# Reading a Nanobody Interface: Sixteen Rounds Against a Rhodanese Domain

The target is a rhodanese domain-containing protein from Clostridiaceae: MIMNNSKVKNITSTEAKDLIHENSDTIILDVRTKGEYLSGHIPGAKLASLNLLPDDIDDFEEYKNKPIIIYCASGVRSKTAVNILLENGFSDIHHLYKGFSSWNFDIEK

The starting binder is a nanobody of 113 residues: DVQLQASGGGSVQAGGSLRLSCVASQNILDFYAMGWYRQVPGSQRERVALIGPRKIKYAGSVEGRFTISRDNAKNSIYLQMNNLKPEDSAVYYCRALKEEFYWGQGTQVTVSS

Both chains are numbered sequentially from their first residue. Every structure and every binding effect described here is computed; none has been measured.

The site lies on target helices and mixes two surfaces. One is greasy, with L50, L52, P54, V76 and I84. The other is acidic, with D55, D56, D58 and E87. Polar N51, T80, N83 and N88 sit among them.

The starting binder meets this site with all three CDRs. In CDR1, Y32 packs on N51 and A33 on P54. In CDR2, R54 forms a salt bridge with D56 and K57 one with D58, while K55 holds D55 through hydrogen bonds. In CDR3, R95 pairs with E87, L97 packs on L50, P54 and T80, and F101 packs on T80, N83 and I84. Framework residues Y37 and R47 add hydrogen bonds to E87 and N88.

Each round makes one or more substitutions in the best design so far, called the parent. Try to guess each outcome before reading on.

## 1. Positions 55, 57, 97 and 99

What happens when the binder takes K to E at position 55 and K to D at position 57 in CDR2, with L to Y at position 97 and E to R at position 99 in CDR3?

Together they are predicted to weaken binding greatly, and the parent stays. Before, K55 and K57 engage target D55, P54 and D58. Afterwards the modelled binder sits elsewhere: E55 pairs with target K98, D57 meets T12 and T14, Y97 packs on K17 and F105, and R99 finds no lasting partner. A likely reason is that acids at 55 and 57 would repel the target's aspartates, though the round cannot separate the four changes.

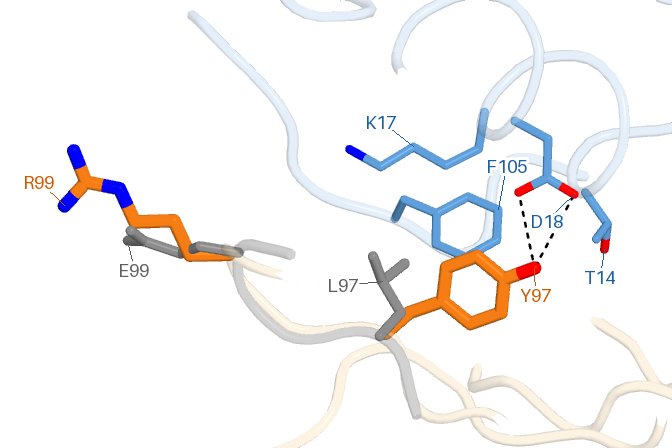
The binder's L97Y and E99R substitutions, old side chains in gray and new ones in orange, with the old binder laid onto the new pose and target residues T14, K17, D18 and F105 in blue. The close-ups each come from a single predicted structure, whose polar contacts are dashed; the text counts only contacts that most of the models share.

## 2. Positions 33 and 53

Can the parent absorb A to D at position 33 in CDR1 and P to L at position 53 in CDR2?

Predicted affinity hardly moves, so the parent is kept. D33 still packs on target P54, as A33 does. P53 packs on target L52, whereas L53 contacts D55 through a backbone hydrogen bond. Around them, Y32 gains packing on target L50, but F31 loses its backbone hydrogen bond to N51, the binder's own L50 leaves P54, and R54 leaves L52. Gains and losses may roughly cancel.

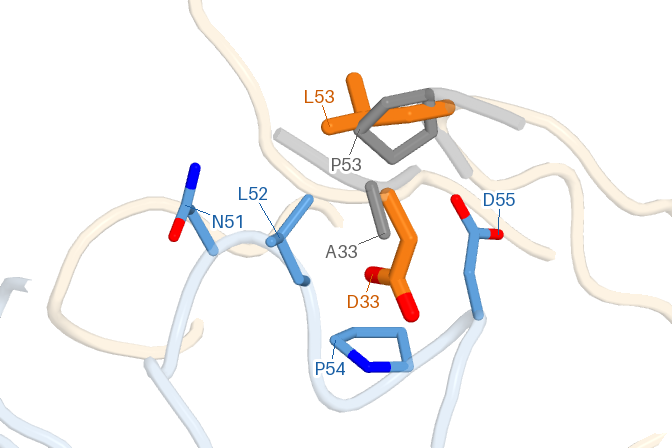
Close-up of the binder's P53L and A33D substitutions with target residues N51, L52, P54 and D55.

## 3. Positions 32, 52, 54 and 99

What if Y becomes P at position 32, G becomes D at position 52, R becomes L at position 54 and E becomes Q at position 99?

The combination is strongly disfavored by the calculation, and the parent stands. In the parent, Y32 packs on N51, G52 lightly grazes D55, R54 bonds with D55 and D56, and E99 packs on R77 while its backbone bonds to T80. For the variant, the model settles on no reliable binding arrangement, so there are no new contacts to compare. Losing the aromatic ring at 32 and adding an acid near D55 may both hurt, but no single substitution can be blamed.

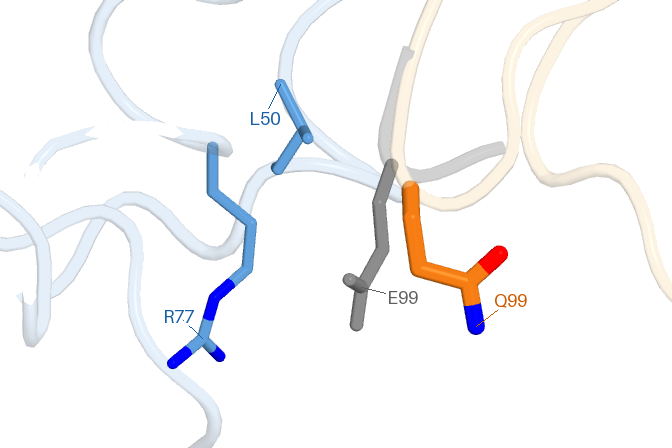
Close-up of the binder's E99Q substitution, with the variant laid onto the earlier design's pose and target residues L50 and R77 drawn.

## 4. Position 101

Does CDR3 do better with F or L at position 101?

With F to L, the design is expected to be a stronger binder, and it becomes the new parent. F101 packs on T80, N83 and I84; L101 keeps the first two and gives up I84. Binder L97 now packs on I84 instead, and the K57 side chain reaches D55, packing on it and hydrogen-bonding to its backbone. Since this is the only change, the gain belongs to it. The smaller leucine may let its neighbors settle closer.

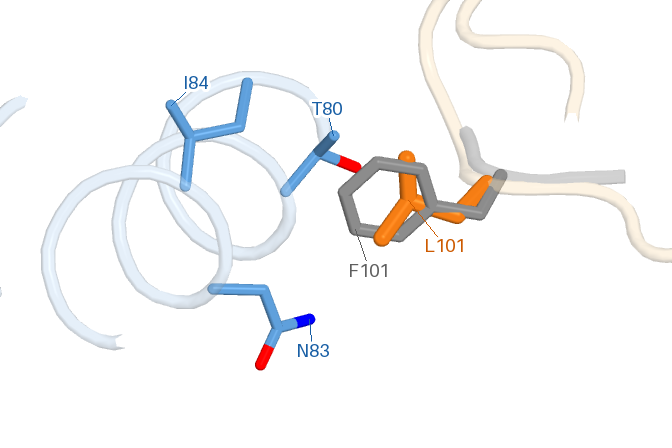
Close-up of the binder's F101L substitution with target residues T80, N83 and I84.

## 5. Positions 29, 33, 98 and 100

Now L goes to S at position 29 and A to S at position 33 in CDR1, while K goes to A at position 98 and E to I at position 100 in CDR3. Better or worse?

The modelled interaction gets stronger, and all four substitutions are carried forward. Directly, little changes: position 29 has no steady contact before or after, S33 packs on P54 just as A33 does, and positions 98 and 100 only skim the target. Elsewhere, Y32 gains packing on target L50, P53 packs on D55, and R47 forms a salt bridge with E87. In exchange, F31 loses its bond to N51, R54 its packing on L52, and K57 its bond to the D55 backbone. One possible contributor is the removal of E100's negative charge from a site with many acids, but the credit cannot be divided.

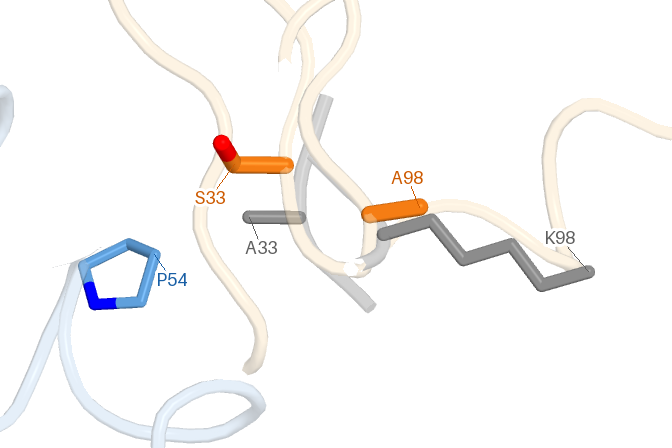
Close-up of the binder's A33S and K98A substitutions with target residue P54.

## 6. Positions 53 and 97

What do P to N at position 53 and L to I at position 97 do together?

This pair is favored by the calculation and forms the next parent. P53 packs on L52, P54 and D55, while N53 keeps only a backbone hydrogen bond to D55. L97 packs on T80 and I84; I97 packs on P54 and I84. K55 also loses a salt bridge with D58, and K57 a hydrogen bond to the P54 backbone. The contact list shortens overall, so it does not explain the predicted gain, and neither substitution can claim it alone.

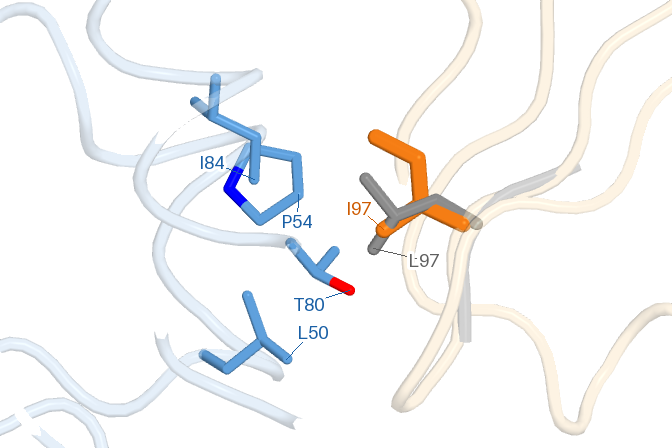
Close-up of the binder's L97I substitution with target residues L50, P54, T80 and I84.

## 7. Position 53

With acids nearby, does changing N to K at position 53 help?

Predicted affinity is essentially unchanged, and N53 remains in the parent. Both residues make the same contact, a backbone hydrogen bond to D55. Because the backbone makes it, the side chain probably matters little, and the added positive charge finds no steady partner.

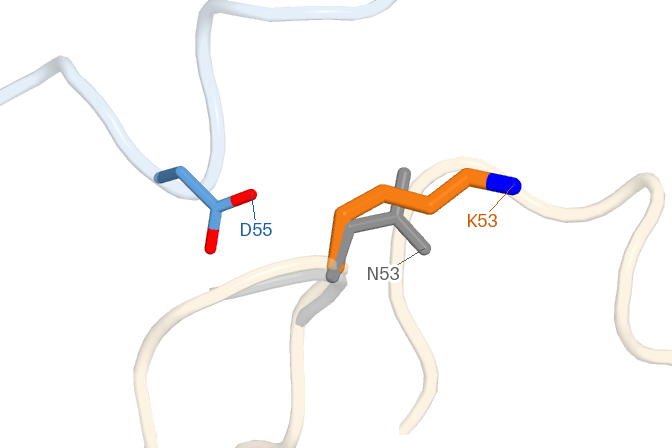
Close-up of the binder's N53K substitution with target residue D55.

## 8. Position 54

R54 forms salt bridges with both D55 and D56. What does R to L at position 54 cost?

By prediction, almost nothing: binding strength stays level, and the parent is retained. L54 loses both salt bridges but keeps the backbone hydrogen bond to D55 and the packing on it. I97 also lets go of P54. The surviving contacts may be enough, with the other positive residues still facing the acids.

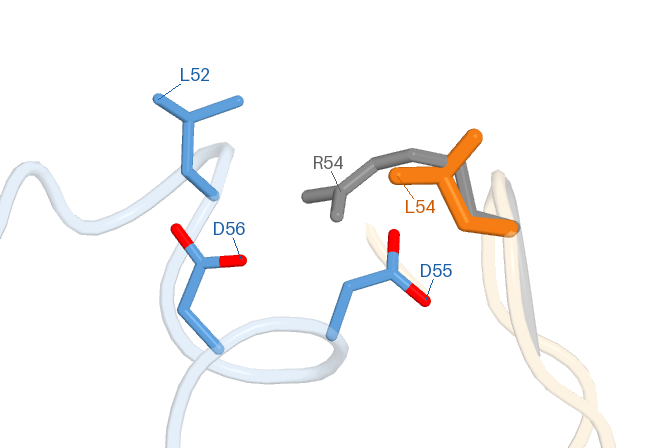
Close-up of the binder's R54L substitution with target residues L52, D55 and D56.

## 9. Position 95

What follows when R is changed to E at position 95, opposite target E87?

The variant is expected to be a weaker binder, so the parent holds. R95 forms a salt bridge with E87, while E95 has no steady contact. L101 also loses its packing on T80, and framework W103 picks up packing on target M1. The simplest reading is charge: an attraction becomes a likely repulsion.

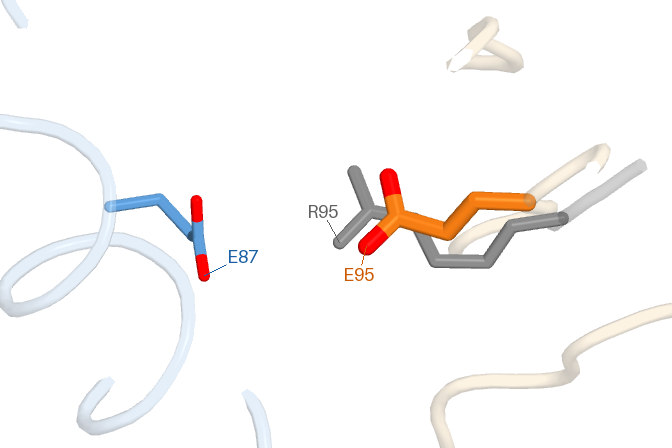
Close-up of the binder's R95E substitution with target residue E87.

## 10. Positions 55 and 95

Suppose the positive charges stay but their shapes change: K to R at position 55 and R to K at position 95. Does binding shift?

The calculation sees no real difference, and the parent is unchanged. R55 keeps its hydrogen bonds to D55, though not the packing. K95 keeps the salt bridge with E87 and adds a hydrogen bond to N83. Charge appears to matter more here than the choice between lysine and arginine.

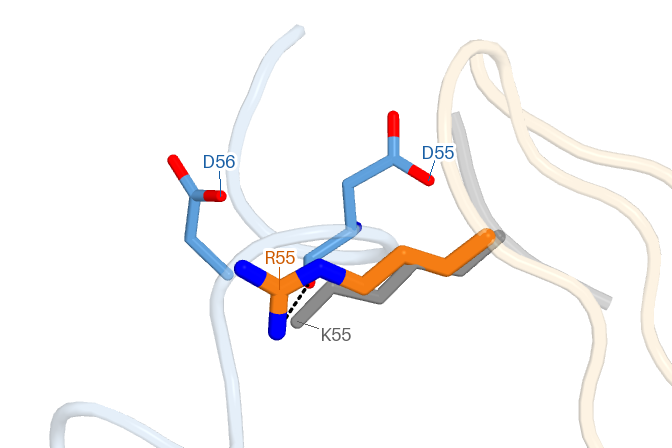
Close-up of the binder's K55R substitution with target residues D55 and D56.

## 11. Positions 33, 52, 54 and 99

How does the parent take S to L at position 33, G to H at position 52, R to K at position 54 and E to D at position 99?

Predicted affinity is far lower, and the parent survives. It has S33 packing on P54, G52 grazing D55, R54 paired with D55 and D56, and E99 on R77 and T80. The variant yields no trustworthy pose, so its contacts cannot be read. R to K at 54 keeps the charge, which makes the bulkier side chains at 33 and 52 more natural suspects, but this remains a guess.

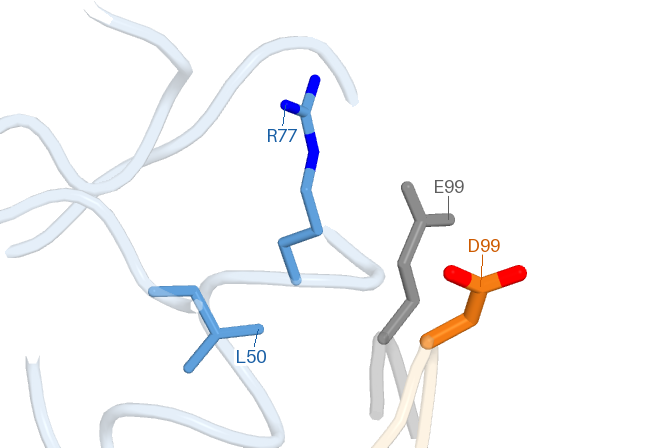
Close-up of the binder's E99D substitution, with the variant laid onto the earlier design's pose and target residues L50 and R77 drawn.

## 12. Position 98

Does a large aromatic help at position 98, where A becomes Y?

The modelled interaction stays about as strong as before, and A98 is kept. Either residue makes only fleeting contact with L50 and T80. I97 loses its packing on P54, without a visible penalty. The side chain here probably has little target surface to work with.

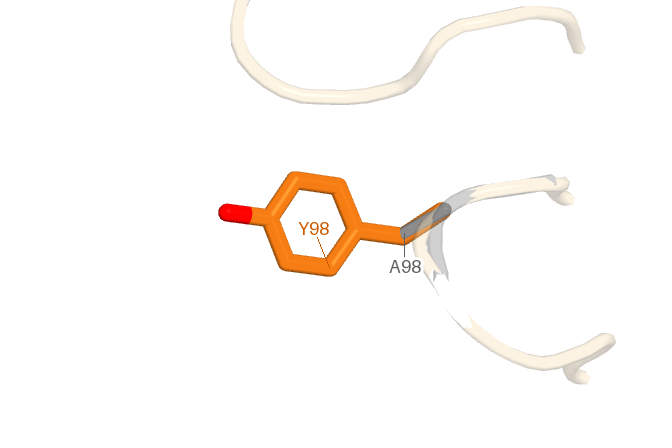
Close-up of the binder's A98Y substitution, with no target residue close enough to be drawn.

## 13. Positions 32 and 55

What if Y loses its hydroxyl, becoming F at position 32, while K becomes R at position 55?

Predicted binding is level with the parent, which stays in place. Y32 packs on L50, N51 and P54; F32 keeps the first two. R55 retains all of K55's contacts with D55. The aromatic ring and the positive charge both persist, which may be why little changes.

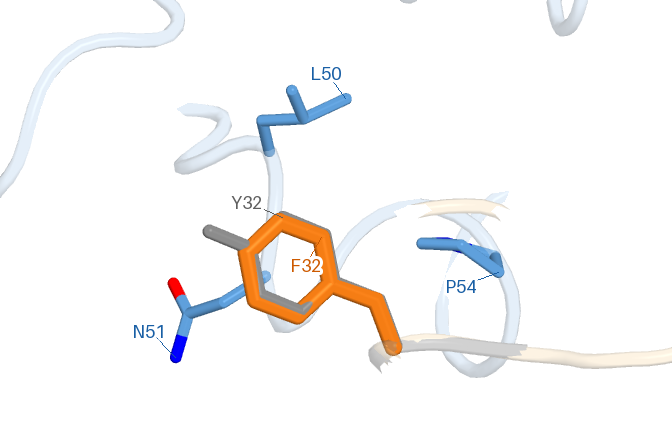
Close-up of the binder's Y32F substitution with target residues L50, N51 and P54.

## 14. Positions 32, 52, 53 and 98

Four substitutions arrive together: Y to H at position 32, G to M at position 52, N to W at position 53 and A to V at position 98. Do the added bulky groups pay off?

They are predicted to weaken binding severely, and the parent stays. Yet contacts do appear: M52 packs on P54 and D55, and W53 adds a side-chain hydrogen bond to the N51 backbone. Against that, H32 loses P54, R54 loses its salt bridge with D55, and I97 leaves P54. These modest losses do not account for so large a drop, and the cause cannot be assigned.

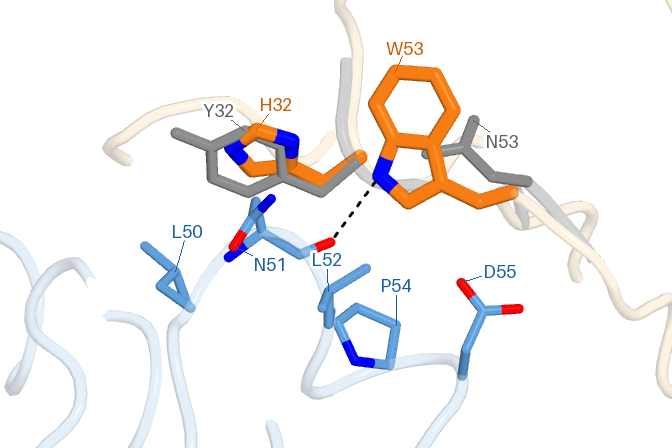
Close-up of the binder's Y32H and N53W substitutions with target residues L50, N51, L52, P54 and D55.

## 15. Positions 32 and 100

Can an acid replace the tyrosine, with Y to E at position 32, alongside I to V at position 100?

The pair is disfavored by the calculation, so the parent remains. Y32 packs on L50, N51 and P54, whereas E32 keeps only N51. V100 skims V76 and T80 just as I100 does. K55 gains a salt bridge with D56 and K57 a bond to the P54 backbone, but I97 loses P54. A charged side chain probably suits the greasy L50 and P54 poorly, though the pair is not separated.

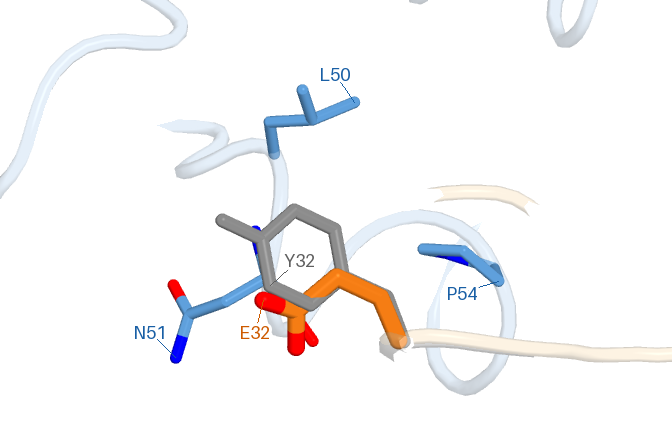
Close-up of the binder's Y32E substitution with target residues L50, N51 and P54.

## 16. Positions 33 and 100

Finally, is bigger better against P54, with S to W at position 33 and I to M at position 100?

The double variant is expected to be a weaker binder, and the parent is kept. W33 packs on both P54 and D55, more than S33 manages, and R47 gains a hydrogen bond to the E87 backbone. M100 grazes the same residues as I100. I97 loses P54, but that also happens in rounds with no predicted cost. Tryptophan's size may strain the fit in a way the contacts do not show.

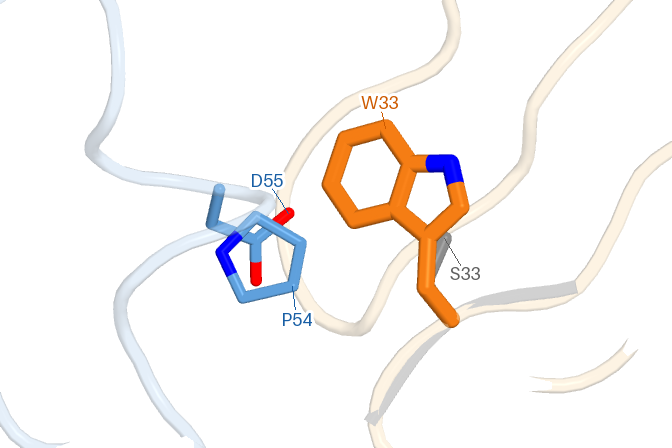
Close-up of the binder's S33W substitution with target residues P54 and D55.

The best design is therefore the parent set in round 6, predicted to bind far more strongly than the start: DVQLQASGGGSVQAGGSLRLSCVASQNISDFYSMGWYRQVPGSQRERVALIGNRKIKYAGSVEGRFTISRDNAKNSIYLQMNNLKPEDSAVYYCRAIAEILYWGQGTQVTVSS

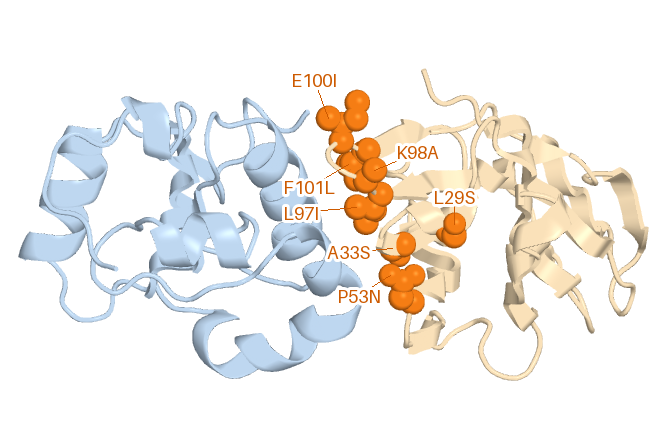
The whole final complex, with the target in pale blue, the binder in pale orange and the side chains that differ from the start as orange spheres.

## What this target wants from a binder

The predictions favor positive charge facing the acids. At position 95, arginine or lysine serves opposite E87, and glutamate alone is costly. Lysine or arginine works at 55. Acids at 55 and 57 appear only in a failed combination, but the chemistry advises against them. The charge at 54 looks dispensable on its own.

Against the greasy patch, leucine beats phenylalanine at 101, the clearest single gain. Isoleucine at 97 belongs to a favored pair. Position 32 suits tyrosine or phenylalanine; proline, histidine and glutamate all appear in weaker combinations. Position 33 seems to want something small, since leucine and tryptophan occur only in losing sets.

Positions 53 and 98 tolerate single changes, so they offer little leverage. Keeping glycine at 52 and glutamate at 99 is prudent, as every set that alters either one falls sharply, though neither is tested alone. Above all, more contacts do not guarantee stronger predicted binding: charge and fit need checking too.